# Side-chain preferences at a nanobody–toxin interface

The target is a putative cytotoxic translational repressor, the putative toxin of a toxin-antitoxin stability system from Actinomycetota.

Target sequence: MTFYIVVTRTAGRQLAERLSESAATACVEFLFGPLADEPHRVGAPLRAPFTGQWRARRGEYRVRYRIDDANGIVYVLDIDHRR

Starting nanobody, numbered sequentially along its chain: EVQLVESGGGLVQPGGSLRLSCAASGRLFRLLALAWYRQAPGKGRELVAGITTNGLTAYADSVKGRFTISRDNAKNTLYLQMNSLRPEDTAVYYCVAQFGIYETDYLLREEDFLYWGQGTLVTVSS

Co-folded model of the target and the binder:
């Protein structure tokens, strides 16, 4: 079952401003492919203060997201460089 | 930040044609889904035409066969060719964008488009 992906304004700005073009492309492909297909598998749940949220680590970037299982939606909250 | 600037609106007689353009800022244009929404006086916004990130198109029933949406990723530009214009097409036309819409049904979800131009007025009148 494929989840619907919502890219928030914050995450969209981060894609446009913080990642190289190749990293941003890879990120969008990840969001609308593996993340949409298997959001509970491609990342891990977070602890406080982000309890209930998830994070996936990919190459040059990491993605923080929230899963609405009842409605089949993933909200992409934050995209940042890996440190 | 994605910024969108429309142009090409104006006054045209019924049966005439106009071509709208939307210039987008930024280096990630090809990752955007794009659409034209319109708002007639006293009415809500409605989808006119959209094109997904992967190039699938959708049109409102009222414009099918008359309007053509296209995109030029090399020029960061979205177009709307409007033929056989009718007075009912009078509206402010908005260029809109969002990362990663790949299914045409979601082009109808105006709340999913976070980036909106200021609009260009099209008036179809005798």

All structures here are computed, so every effect on binding is a prediction and not a measurement.

## CDR1 and CDR3 against the target helices

The first step mutates L to V at position 31 of the binder, in CDR1, and predicted affinity falls. In the parent, meaning the best design so far, L31 rests against T25 and V28 of a target helix. With valine the nanobody adopts another pose, and this residue meets target V7, L15 and F32. The shorter side chain may fit the original site poorly, and leucine is kept.

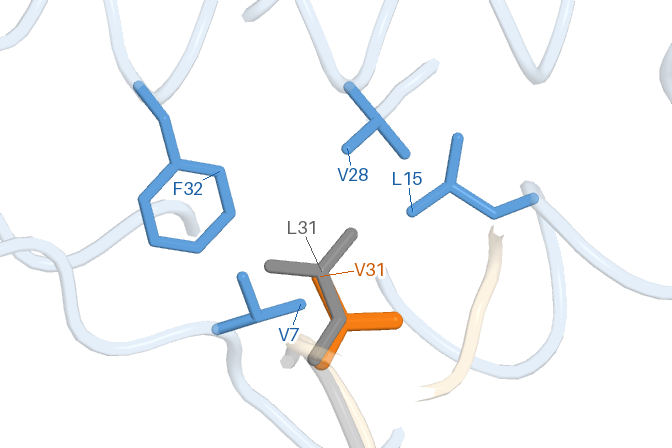
L to V at position 31, with the old binder laid onto the new pose, the old side chain in gray, the new in orange, and target V7, L15, V28 and F32 in blue. In every panel, a dashed line is a polar contact in that particular model; the text goes by what most predictions agree on, which may be fewer bonds.

In CDR3, Y to L at position 115 is computed to be strongly unfavorable. The tyrosine only grazes target R9, G12 and R13, yet the leucine variant cannot be placed reliably on the target. Such light contacts do not explain so large a loss; the ring, which stays, may help support the loop.

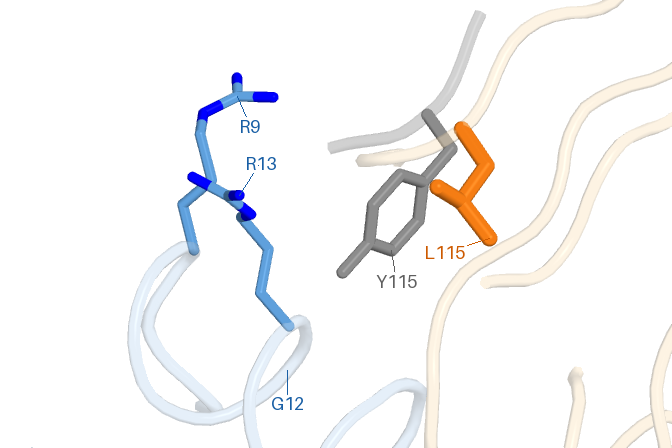
Y to L at position 115, beside target R9, G12 and R13.

With F to N at position 99, also in CDR3, computed binding goes down sharply. F99 lies against target G12 and L15, where glycine's lack of a side chain leaves room for a ring on the helix surface. Asparagine gives no dependable pose, probably because a small polar amide cannot replace that nonpolar cover.

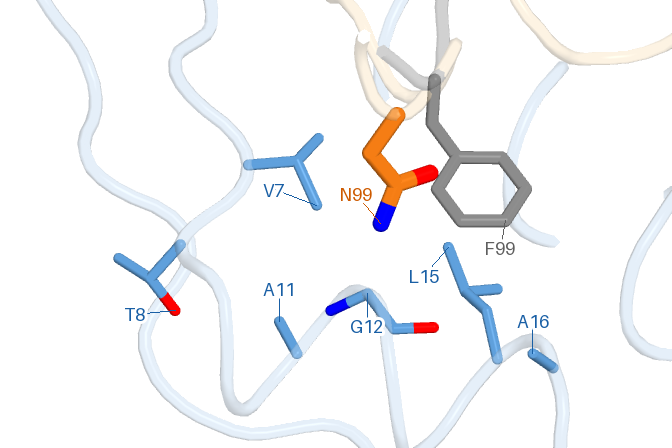
F to N at position 99, with the variant laid onto the parent's pose near target V7, T8, A11, G12, L15 and A16.

## The strand at target Y4 and the neighboring helix

The next step changes R to N at position 109 in CDR3, and the modelled interaction gets weaker. Arginine just brushes Y4 on a target strand, whereas asparagine makes no lasting contact. Reach may matter here, although the original contact is slight.

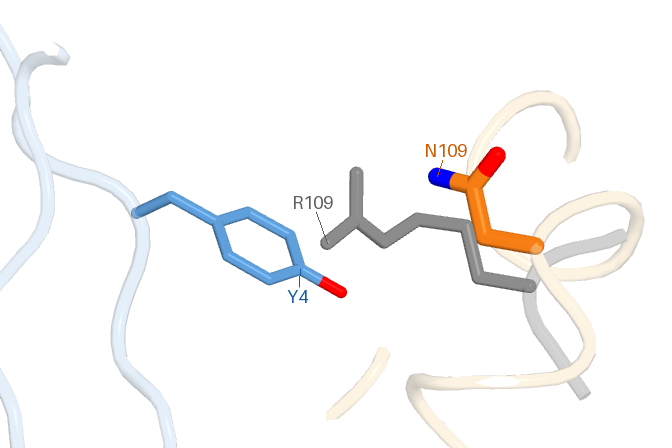
R to N at position 109, next to target Y4.

Back in CDR1, the predicted effect of L to I at position 31 is negative. The pose shifts again, and packing against target T25 and V28 gives way to contact with V7 and F32. Isoleucine matches leucine in size but, like valine, branches next to the backbone, which suggests that shape matters more than hydrophobicity alone. The starting design remains the parent.

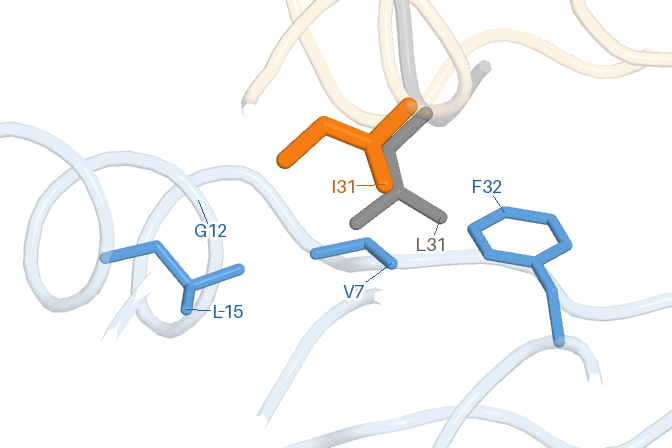
L to I at position 31, with the old binder laid onto the new pose and target V7, G12, L15 and F32 drawn.

## CDR2 at the periphery

Mutating L to G at position 56 is computed to be favorable, and this variant becomes the parent. Neither residue holds a steady contact with the target, and elsewhere binder Q98 loses its hydrogen bond to the backbone of target V7. The contacts do not account for the gain, though glycine may allow CDR2 a more relaxed turn.

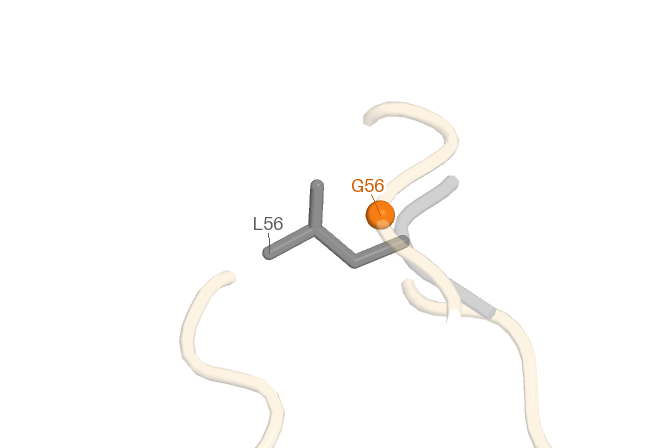
L to G at position 56, with no target residue close enough to be drawn.

## Along the target helix from R9 to E17

On the new parent, F to N at position 99 makes predicted affinity fall steeply. As before, the ring's packing against target G12 and L15 is removed and no trustworthy pose emerges. The preference for phenylalanine thus holds in both backgrounds.

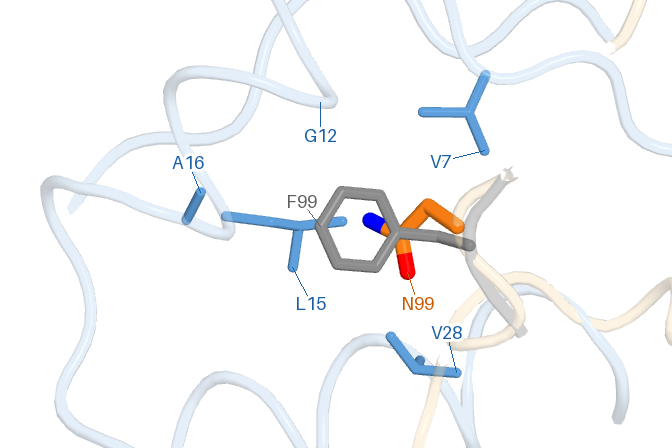
F to N at position 99, with the variant laid onto the parent's pose near target V7, G12, L15, A16 and V28.

The mutation of R to W at position 27, in CDR1, has a large negative predicted effect. R27 donates hydrogen bonds to the backbone of target A16 and L19, where the helix runs into a loop. Tryptophan leaves the nanobody's placement uncertain. A rigid, neutral ring may suit this helix end less well than a flexible, positive side chain.

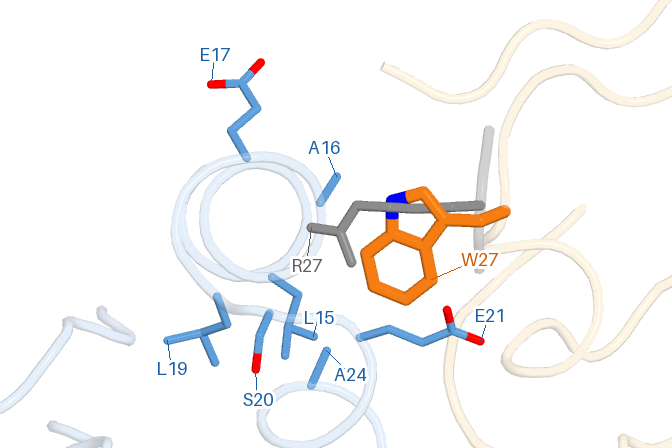
R to W at position 27, among target L15, A16, E17, L19, S20, E21 and A24.

When CDR3 changes from L to D at position 114, computed binding goes down. In the parent, L114 sits against target V7 and R9 and forms a backbone hydrogen bond with R9. Aspartate makes salt bridges with target R9 and R13, but in an altered pose. These charge pairs apparently do not repay the lost packing and backbone bond, and leucine stays.

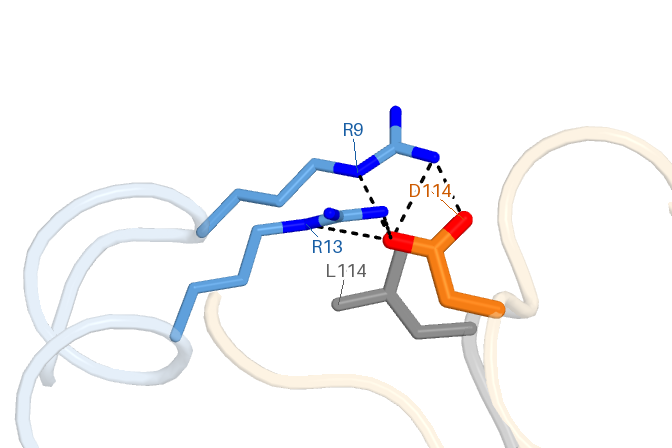
L to D at position 114, with the old binder laid onto the new pose beside target R9 and R13.

## CDR3 around target F32

Predicted affinity rises with I to G at position 101, and the mutation is carried forward. Isoleucine presses on target F32, while glycine hardly reaches it; binder L28 also loses its packing against target A16. Reduced contact does not itself explain an improvement. Glycine may relieve crowding or let CDR3 bend more easily.

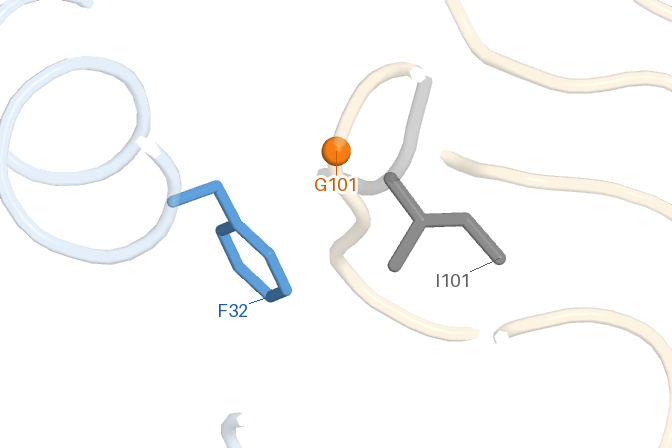
I to G at position 101, facing target F32.

Changing L to Y at position 108 leaves computed binding about level. Neither side chain engages the target consistently. Elsewhere, binder Q98 regains its hydrogen bond to the backbone of target V7, and binder F99 also settles against V7, without evident benefit. The parent keeps leucine.

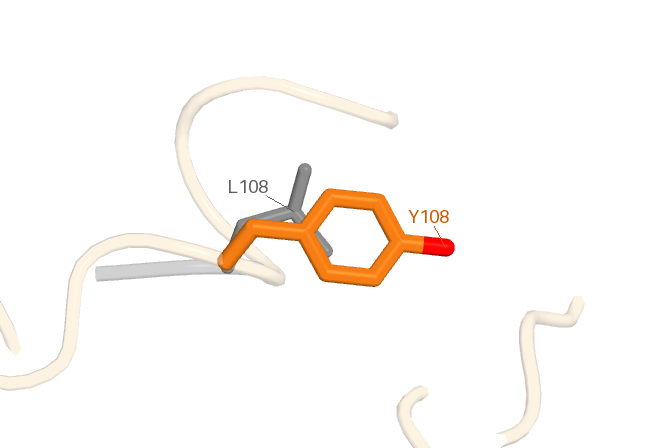
L to Y at position 108, with no target residue near enough to appear.

The step from Y to F at position 106 is computed to be unfavorable. Both rings lie against target Y4, I5 and F32, but only tyrosine forms a hydrogen bond to the backbone of I5. Since the side chains differ only by a hydroxyl, that bond is the likely reason for the preference.

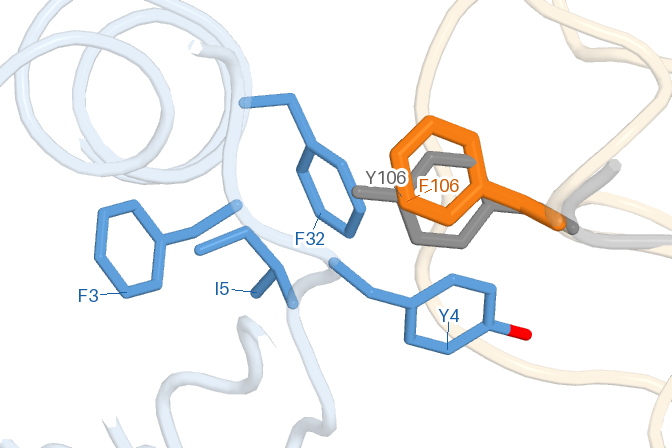
Y to F at position 106, with target F3, Y4, I5 and F32.

## Polar contacts at the helix end and the strand

In CDR1, R to K at position 27 has an essentially neutral predicted effect and is not adopted. Lysine gives up the hydrogen bonds to the backbone of target A16 and L19 and only skims E21, while binder L28 recovers its contact with target A16. Those bonds therefore seem dispensable, and the result with tryptophan more plausibly reflects its bulk or lack of charge.

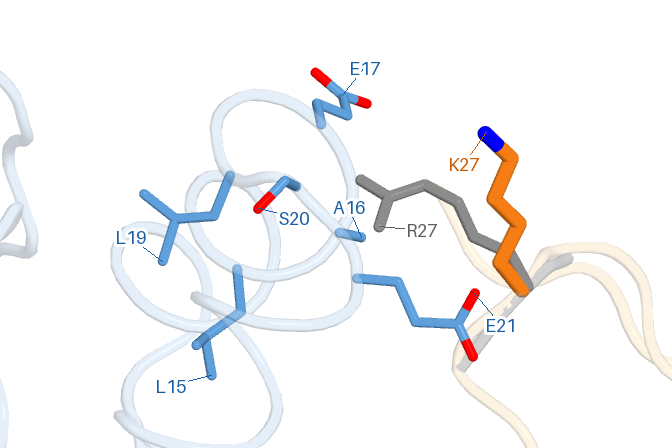
R to K at position 27, near target L15, A16, E17, L19, S20 and E21.

With Q to K at position 98, at the base of CDR3, the modelled interaction gets stronger. Glutamine has no stable target partner in this parent, whereas lysine forms a hydrogen bond with target Y4. Its greater length probably brings a donor within reach of the tyrosine. This variant becomes the parent.

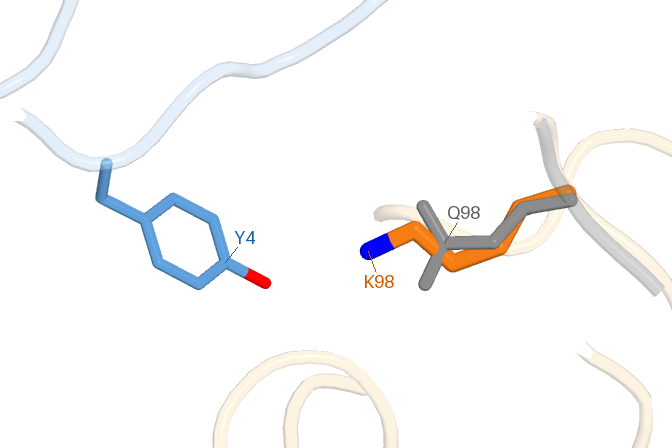
Q to K at position 98, beside target Y4.

Repeated with K98 in place, R to K at position 27 leaves predicted affinity much as it was. Hydrogen bonds to the backbone of target A16 and L19 again give way to a glancing contact with E21. Either flexible, positive residue appears acceptable, and arginine remains.

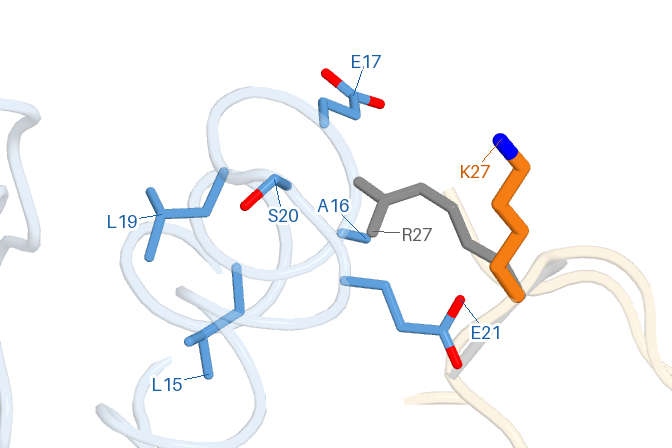
R to K at position 27 in the K98 background, with target L15, A16, E17, L19, S20 and E21.

## CDR3 between target F32 and Y4

For Y to P at position 102, computed binding is about unchanged, and the parent is retained. Tyrosine leans on target F32, while proline has no persistent contact. Elsewhere, binder F99 and D112 gain packing against target V7 and V6, respectively, and binder L31 loses it against target A24. These shifts may offset one another.

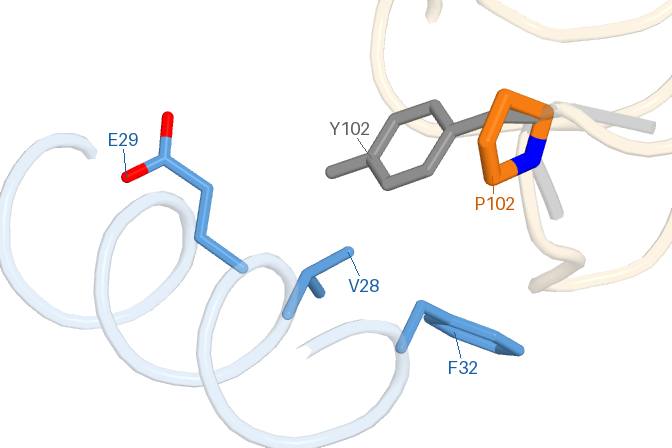
Y to P at position 102, near target V28, E29 and F32.

The mutation of R to P at position 109 makes the modelled interaction weaker. In this parent the arginine lies against target Y4, which proline scarcely touches. Proline may also constrain the loop, but reduced contact with Y4 is an explanation that fits asparagine as well.

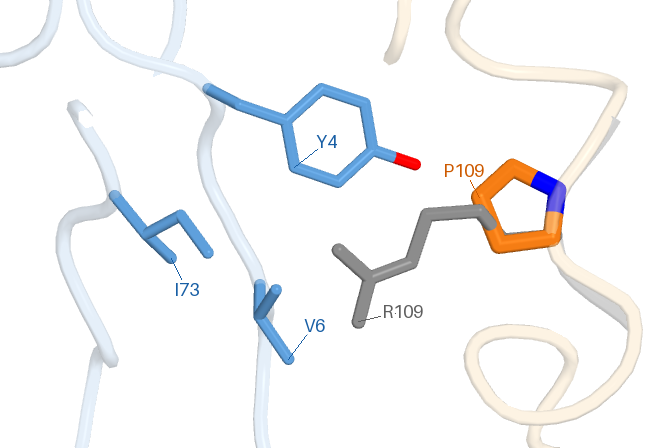
R to P at position 109, with target Y4, V6 and I73.

## The interface as a whole

The best design of the series combines L to G at position 56, I to G at position 101 and Q to K at position 98. Its predicted binding is far stronger than that of the start, and its interface is modelled with confidence.

Final nanobody: EVQLVESGGGLVQPGGSLRLSCAASGRLFRLLALAWYRQAPGKGRELVAGITTNGGTAYADSVKGRFTISRDNAKNTLYLQMNSLRPEDTAVYYCVAKFGGYETDYLLREEDFLYWGQGTLVTVSS

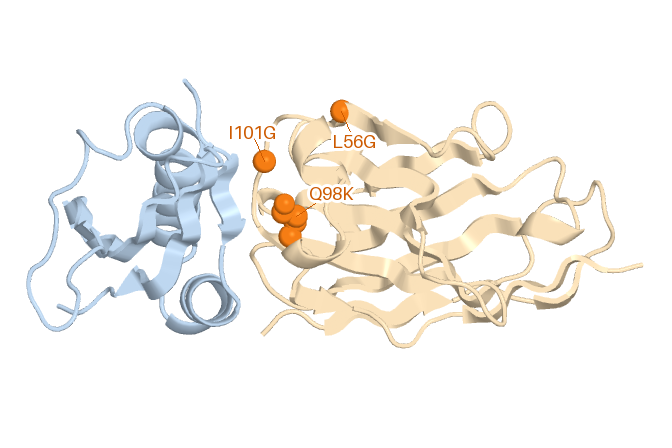
The final complex, with the target in pale blue, the binder in pale orange and the side chains that differ from the start as orange spheres.

The predictions favor a binder that covers the target helices with well-fitted nonpolar side chains. Binder F99 supplies a ring over target G12 and L15, L31 fits against target A24, T25 and V28, and L114 packs against target T8 and R9 while keeping a backbone hydrogen bond to R9. Tyrosine is strongly preferred to leucine at binder position 115, despite its light contact.

Around target Y4, the predictions favor reach and hydrogen bonding: lysine at binder position 98, arginine at 109, and tyrosine at 106 for its bond to the backbone of target I5. Binder D112 also bonds to Y4, but its contribution is untested. Glycine is preferred at binder positions 56 and 101, for reasons the contacts leave open. Position 27 accepts arginine or lysine, while 102 and 108 tolerate the substitutions tried.

The changes to avoid, on these predictions, are a small polar residue at 99, a bulky ring at 27, branching next to the backbone at 31, loss of the hydroxyl at 106, a short side chain at 109, and aspartate at 114, even though it forms salt bridges.